The target was a bacterial phosphomevalonate dehydratase small subunit-like domain-containing protein.

Target sequence: MDQQQHVFKGIARSKGRAAGEALVCDINLSWAPCSVLNDGTIRAFGNKLNGQSVKDKIIVYPTVTGSTSGSFGLLFKVKEAHTGPQALICREVHFIDIAGAIASDIPAIDSLDADPLQVIQSGDWVEIVADEVGKEATVTVTRKAA

Starting antibody Fv, with heavy (HC) and light (LC) chains each numbered sequentially: VH: EVQLVESGGGLVQPGGSLRLSCAASGFTSKIYLLHWVRQAPGKGLEWVGWIFEFLGTTDYADSVKGRFTISADTSKNTAYLQMNSLRAEDTAVYYCARGLLFLRYWGQGTLVTVSS VL: DIQMTQSPSSLSASVGDRVTITCRASQDIYDNLAWYQQKPGKAPKLLIYSADILASGVPSRFSGSGSGTDFTLTISSLQPEDFATYYCQQAEGDPKTFGQGTKVEIK

Computed backbone of the complex, before any changes:
Amino acid sequence: MDQQQHVFKGIARSKGRAAGEALVCDINLSWAPCSVLNDGTIRAFGNKLNGQSVKDKIIVYPTVTGSTSGSFGLLFKVKEAHTGPQALICREVHFIDIAGAIASDIPAIDSLDADPLQVIQSGDWVEIVADEVGKEATVTVTRKAA
Amino acid sequence: EVQLVESGGGLVQPGGSLRLSCAASGFTSKIYLLHWVRQAPGKGLEWVGWIFEFLGTTDYADSVKGRFTISADTSKNTAYLQMNSLRAEDTAVYYCARGLLFLRYWGQGTLVTVSS
Amino acid sequence: DIQMTQSPSSLSASVGDRVTITCRASQDIYDNLAWYQQKPGKAPKLLIYSADILASGVPSRFSGSGSGTDFTLTISSLQPEDFATYYCQQAEGDPKTFGQGTKVEIK
């Protein structure tokens, strides 16, 4: 009841519909097993994200870092280990993550009409509607009032 | 119901070429990552390379780099291993396998013998 | 390349015995390890993935443990169909690499 809701528009790089709690990462991510473990745990020594779980989250981050092995790491977590995210929201979804997201059947959104790292906070409830690749997607952010 | 079937193995002279095929069936989704693994007679398993069909990217073991090429025809659910400049040490049973980090599905293997 | 060293290279055991096979990685591979079973003339079969997760259809007498560099495959009560060669495989890096194998033979 005591909630604030904001609607943003972006571009679908991978289609789908998803909802979940946001985890906002202020660093570029790699989905490789050494960077996000197979159980979904982030390894980012010296960063507040270290030890946090991506499982079932809407992961918000600037863009990918690393190689093609990130595509395999994301796909493994979503489809085989079941420890992966529900969706990706990035400033820019890199081709590595586009491949992984499409293969995983999860939505990936970029080019929001506001900076996702500024307008989404960890713990927000995020709903994504992305019905067609290359077309407009809707991102709805619901935040509990303090 | 998932099957991987290799074919194209046989006897070839050193310096020769062969093309192996790996036909996939029974998968409900596209084959995204396909590996070749070989086993010399009486020896252990050696990874040869993979193809990530979505991007068309490949990688190879150093022992075969520059001589072997992996390709795929997604419309036929078939991957290929083109082997050139074959050497006696390439003699092995060649398996195709499907998996991301771990090799969940394997074919029966096809024997390649490189001998003069 | 990440080297995988198995011990022992072979062992003899009786039906009903508890069998333990070890695998050591040359560097930290976290939980990125699989175990395979291979019978003569057959393709390998995935038994354990992510160090300790049983693959579908694999009997519960098989178990895996370990993390980092030291890993163990255990068969709690050896059955006649378990006489085979077992391989570990790391998936932390490329090239993917296998241990040299452990042959389990009937005593």

All structures and binding changes here were predicted by a model rather than measured.

## Variant 1: LC E92F

LC E92F was predicted to strengthen binding and became the template for further replacements. In CDR-L3, Glu92 had rested against target Cys34, while Phe92 also covered Pro33. An aromatic ring probably suited this nonpolar patch better than a carboxylate. Elsewhere, LC Tyr30 lost contact with target Cys34, and LC Tyr49 with target Phe76.

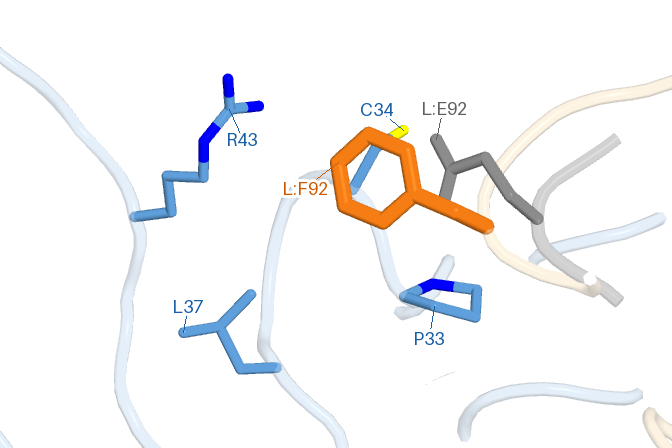
LC E92F, with the old side chain in gray, the new in orange, and target Pro33, Cys34, Leu37 and Arg43 in blue. Dashes in these pictures mark polar contacts in a single prediction; the text counts only contacts that most of the models share.

## Variant 2: HC F52W and LC A51V

Combining HC F52W with LC A51V left predicted binding essentially unchanged, so the template stayed. In CDR-H2, Trp52 met the same target residues as Phe52 (Thr68, Ser71, Phe72 and Ala99), suggesting room for a larger ring. LC position 51, in CDR-L2, made no consistent target contact with either side chain.

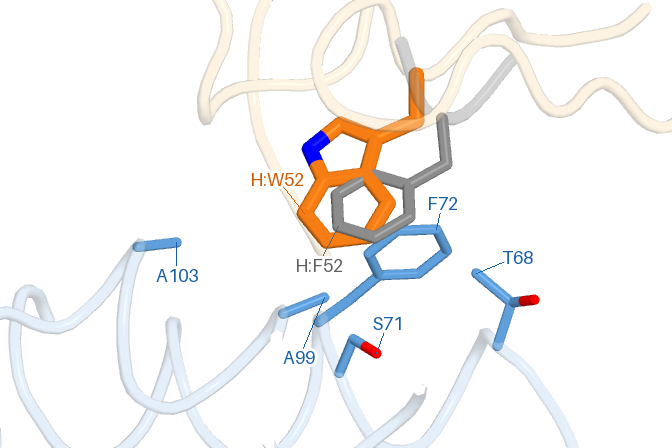
HC F52W beside target Thr68, Ser71, Phe72 and Ala99.

## Variant 3: LC Y30W

LC Y30W gave a poorer predicted binder. Both rings lay against target Leu37 and Arg43 from CDR-L1, but only tyrosine hydrogen-bonded to Arg43. Losing that bond was a plausible cost.

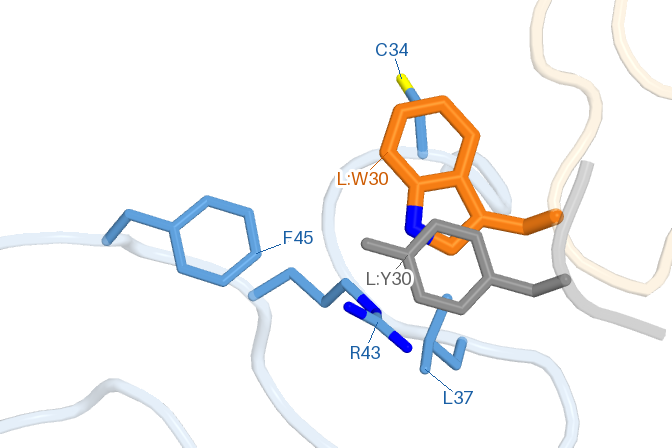
LC Y30W near target Cys34, Leu37, Arg43 and Phe45.

## Variant 4: HC F52V and LC D94V

Together, HC F52V and LC D94V produced a large predicted loss. HC Val52 kept target Phe72 but no longer reached Thr68, Ser71 or Ala99. In CDR-L3, Asp94 had grazed target Ser67 and Ser69, whereas Val94 had no regular partner. Valine may have been too short to stand in for the HC ring, though either replacement could have been responsible.

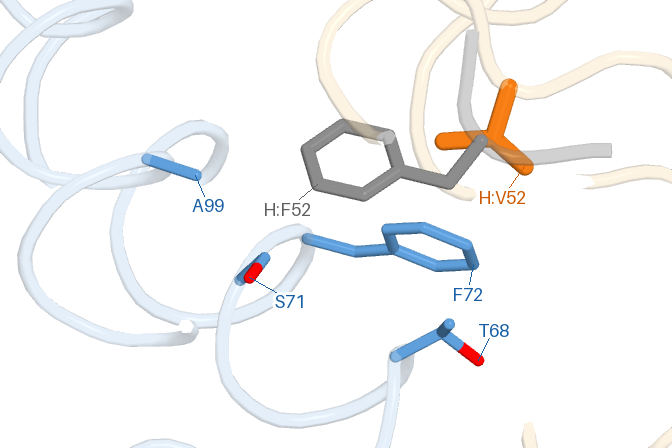
HC F52V with target Thr68, Ser71, Phe72 and Ala99.

## Variant 5: HC T57R and L100W

HC T57R with HC L100W was predicted to be strongly deleterious. In the template, Thr57 of CDR-H2 touched target Thr68, and Leu100 of CDR-H3 nestled among target Phe72, Leu75, Phe76 and Glu80. The variant could not be placed reliably on the target. Tryptophan may have overfilled the leucine's site, but its effect could not be separated from the arginine's.

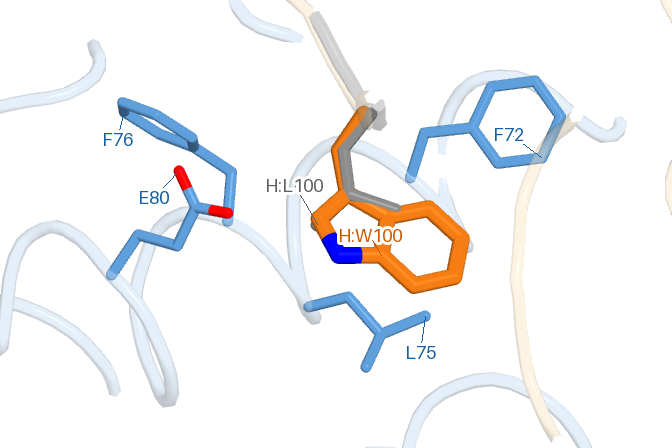
HC L100W with target Phe72, Leu75, Phe76 and Glu80.

## Variant 6: HC T57R and LC Y30N

Predicted binding was reduced when HC T57R was paired with LC Y30N. HC Arg57 retained target Thr68 and added Phe95. LC Asn30 still touched target Leu37 but gave up the tyrosine's packing and hydrogen bond with Arg43, which instead formed a salt bridge with LC Asp28. Which replacement drove the decline was unresolved.

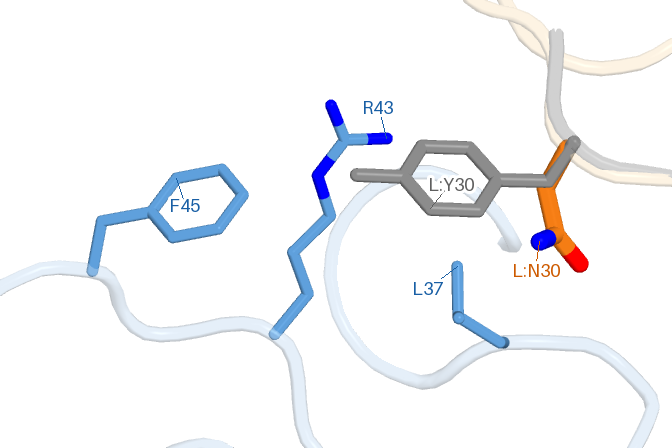
LC Y30N beside target Leu37, Arg43 and Phe45.

## Variant 7: LC D31G and D94L

The variant carrying LC D31G and LC D94L was a much poorer predicted binder. Asp31, in CDR-L1, had only brushed target Asn38, as Asp94 had target Ser67 and Ser69, yet without them no dependable binding arrangement emerged. Such light contacts did not explain the loss. Perhaps one or both aspartates helped shape their loops.

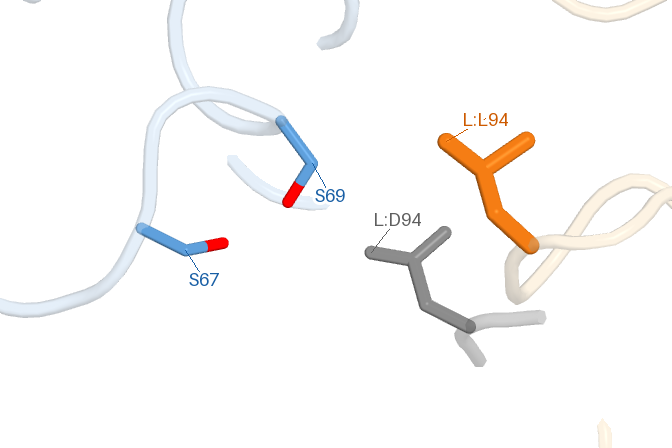
LC D94L with target Ser67 and Ser69.

## Variant 8: HC L101I

HC L101I was predicted to weaken binding. At this CDR-H3 position, isoleucine preserved leucine's contacts with target Pro33 and Phe76 and added Phe72. However, HC Tyr32 parted from target Ala103, and HC Phe52 from target Ala99. Branching closer to the backbone may have subtly altered the fit.

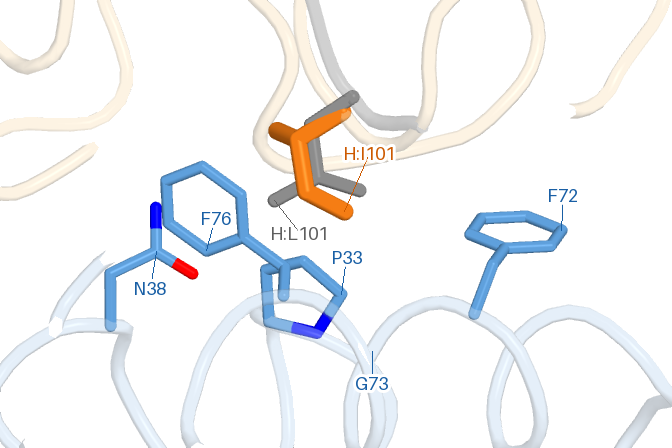
HC L101I among target Pro33, Asn38, Phe72 and Phe76.

## Variant 9: HC L33G

With HC L33G, predicted binding fell sharply. Leu33, in CDR-H1, had pressed against target Phe72, and the glycine variant had no trustworthy modelled position. Removing the side chain likely left a hydrophobic gap and may have loosened the backbone.

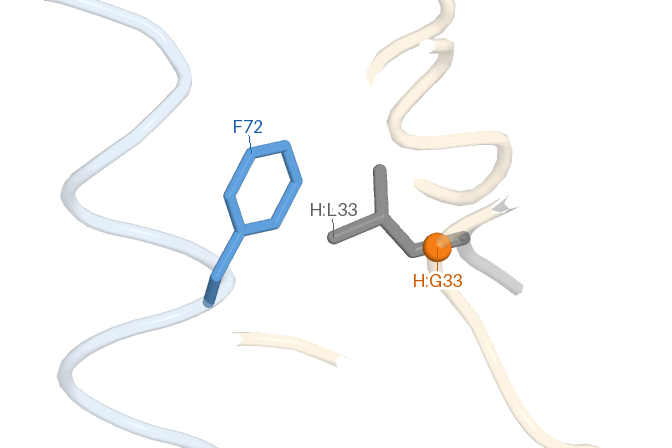
HC L33G and target Phe72, with the variant overlaid on the template's pose.

## Variant 10: LC D31H

LC D31H brought a predicted loss. Aspartate's glancing contact with target Asn38 disappeared, and histidine found no lasting partner. Several HC contacts around target Leu75, Ala99 and Ala103 also shifted. Aspartate's charge or compact shape may have mattered, but the contacts gave no clear explanation.

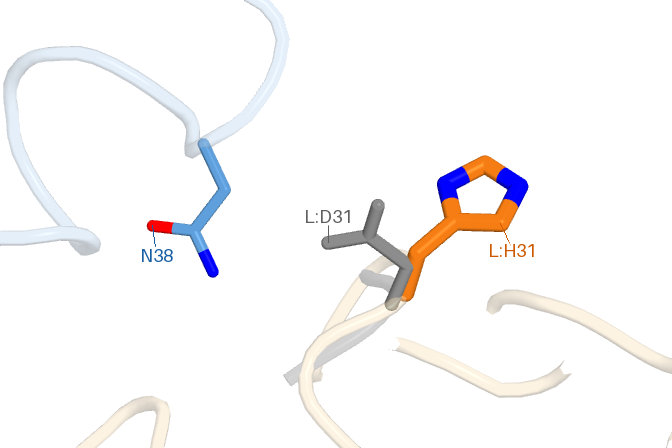
LC D31H near target Asn38.

## Variant 11: HC I31Y and L55I

Predicted binding improved with HC I31Y plus HC L55I, and both joined LC E92F in the template. In CDR-H1, Ile31 had lacked a stable contact, whereas Tyr31 took over target Ala103 from HC Tyr32. In CDR-H2, Ile55 sat against target Phe95 and Ala99, as leucine had. Meanwhile, HC Leu101 gained target Phe72 and HC Phe52 lost target Ala99. The pair may have fitted this nonpolar, helical surface more snugly, though this comparison could not divide the credit.

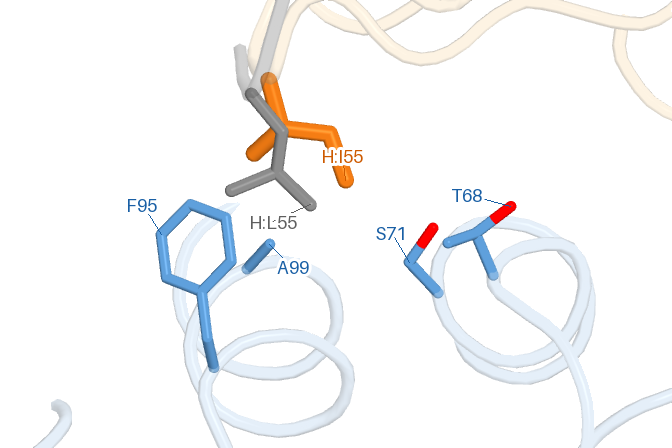
HC L55I beside target Thr68, Ser71, Phe95 and Ala99.

## Variant 12: HC R104A

HC R104A was predicted to be neutral and was not kept. Arg104, in CDR-H3, had formed a salt bridge with target Glu80, and alanine offered no contact in its place. The bridge apparently contributed little, as can happen when pairing charges barely repays the cost of shedding water.

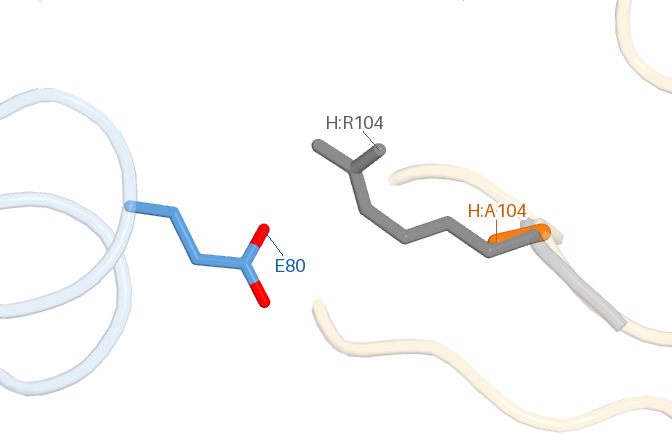
HC R104A opposite target Glu80.

## Variant 13: LC Y30N and A91V

LC Y30N combined with LC A91V made little difference to predicted binding, and the template was retained. Asn30 again held target Leu37 and lost Arg43, which paired with LC Asp28. In CDR-L3, Val91 skimmed target Pro33 as alanine had. LC Phe92 lost target Pro33, while HC Phe52 regained target Phe72. Tyr30 was thus replaceable in this setting, possibly because the new contacts offset those lost.

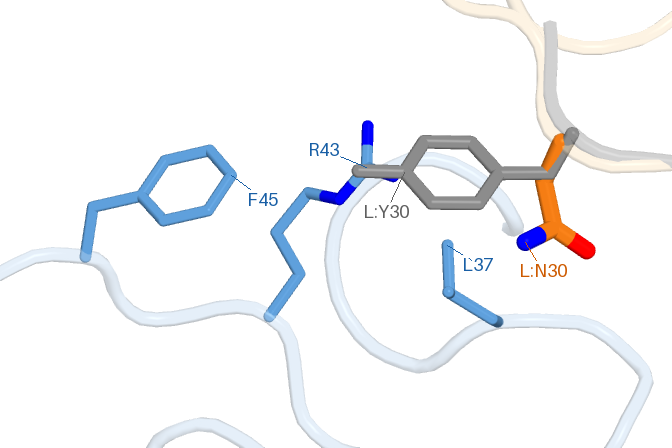
LC Y30N with target Leu37, Arg43 and Phe45.

## Variant 14: HC I55L

The reversion HC I55L was predicted to be deleterious. Because HC Tyr31 remained, this isolated a contribution from Ile55. Both isomers touched target Phe95 and Ala99, so the contacts did not explain the preference, which may have reflected finer differences in shape.

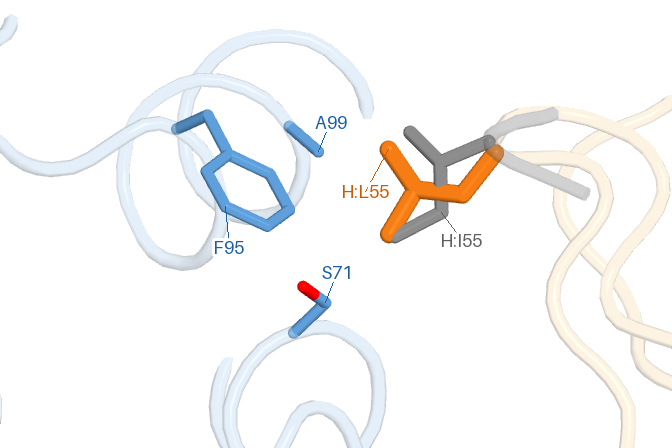
HC I55L near target Ser71, Phe95 and Ala99.

## Variant 15: LC D31Y

LC D31Y was predicted to weaken binding greatly. Where aspartate had lightly touched target Asn38, tyrosine lay against Arg43 and Phe45, and the antibody sat differently on the target. The bulky ring may have been incompatible with the earlier arrangement.

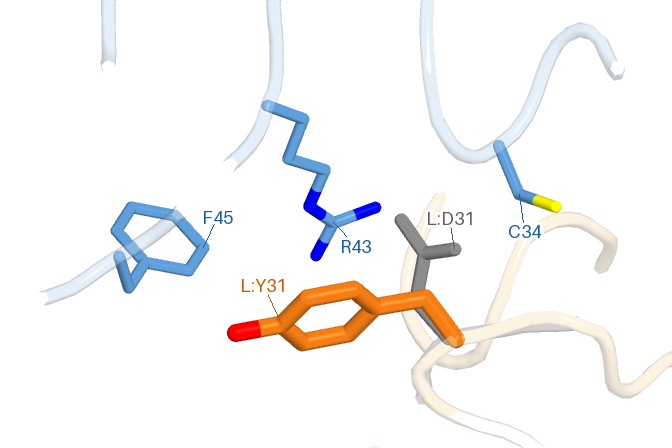
LC D31Y with target Cys34, Arg43 and Phe45, the template overlaid on the variant's pose.

## The final design and its lessons

The best design was variant 11, carrying LC E92F, HC I31Y and HC L55I. It was a far better predicted binder than the starting antibody, with an interface modelled at moderate confidence.

Final sequence: VH: EVQLVESGGGLVQPGGSLRLSCAASGFTSKYYLLHWVRQAPGKGLEWVGWIFEFIGTTDYADSVKGRFTISADTSKNTAYLQMNSLRAEDTAVYYCARGLLFLRYWGQGTLVTVSS VL: DIQMTQSPSSLSASVGDRVTITCRASQDIYDNLAWYQQKPGKAPKLLIYSADILASGVPSRFSGSGSGTDFTLTISSLQPEDFATYYCQQAFGDPKTFGQGTKVEIK

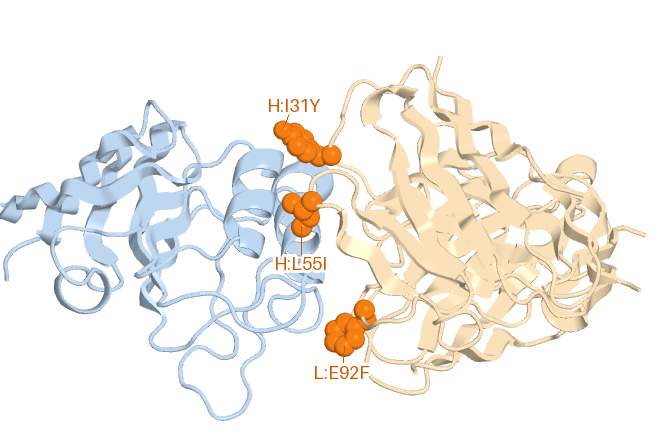
The final complex, with the target in pale blue, the antibody in pale orange, and the replaced side chains as orange spheres.

The predictions favored closely fitted hydrophobic side chains across the target's helices. HC Leu33, Trp50 and Leu101 surrounded target Phe72, while HC Leu100, Leu101 and Phe102 covered target Phe76. HC Tyr31, Phe54 and Ile55 extended this surface over target Phe95, Ala99, Ile102 and Ala103. Shape preferences were local: isoleucine at HC 55, leucine at HC 101, and probably an aromatic ring at HC 52. The salt bridge from HC Arg104 appeared dispensable.

Against the target's loops, the predictions favored a mix of rings and polar groups: phenylalanine at LC 92 over target Pro33 and Cys34, and aspartate at LC 31, next to the hydrogen bond from LC Asn32 to target Asn38. At LC 30, tyrosine was preferred to tryptophan beside target Arg43, although asparagine was tolerated in one pairing.

They argued against glycine at HC 33 and against histidine or tyrosine at LC 31. Valine at HC 52, arginine at HC 57, tryptophan at HC 100, glycine at LC 31 and aliphatic residues at LC 94 also looked risky, though each was tried only alongside another replacement.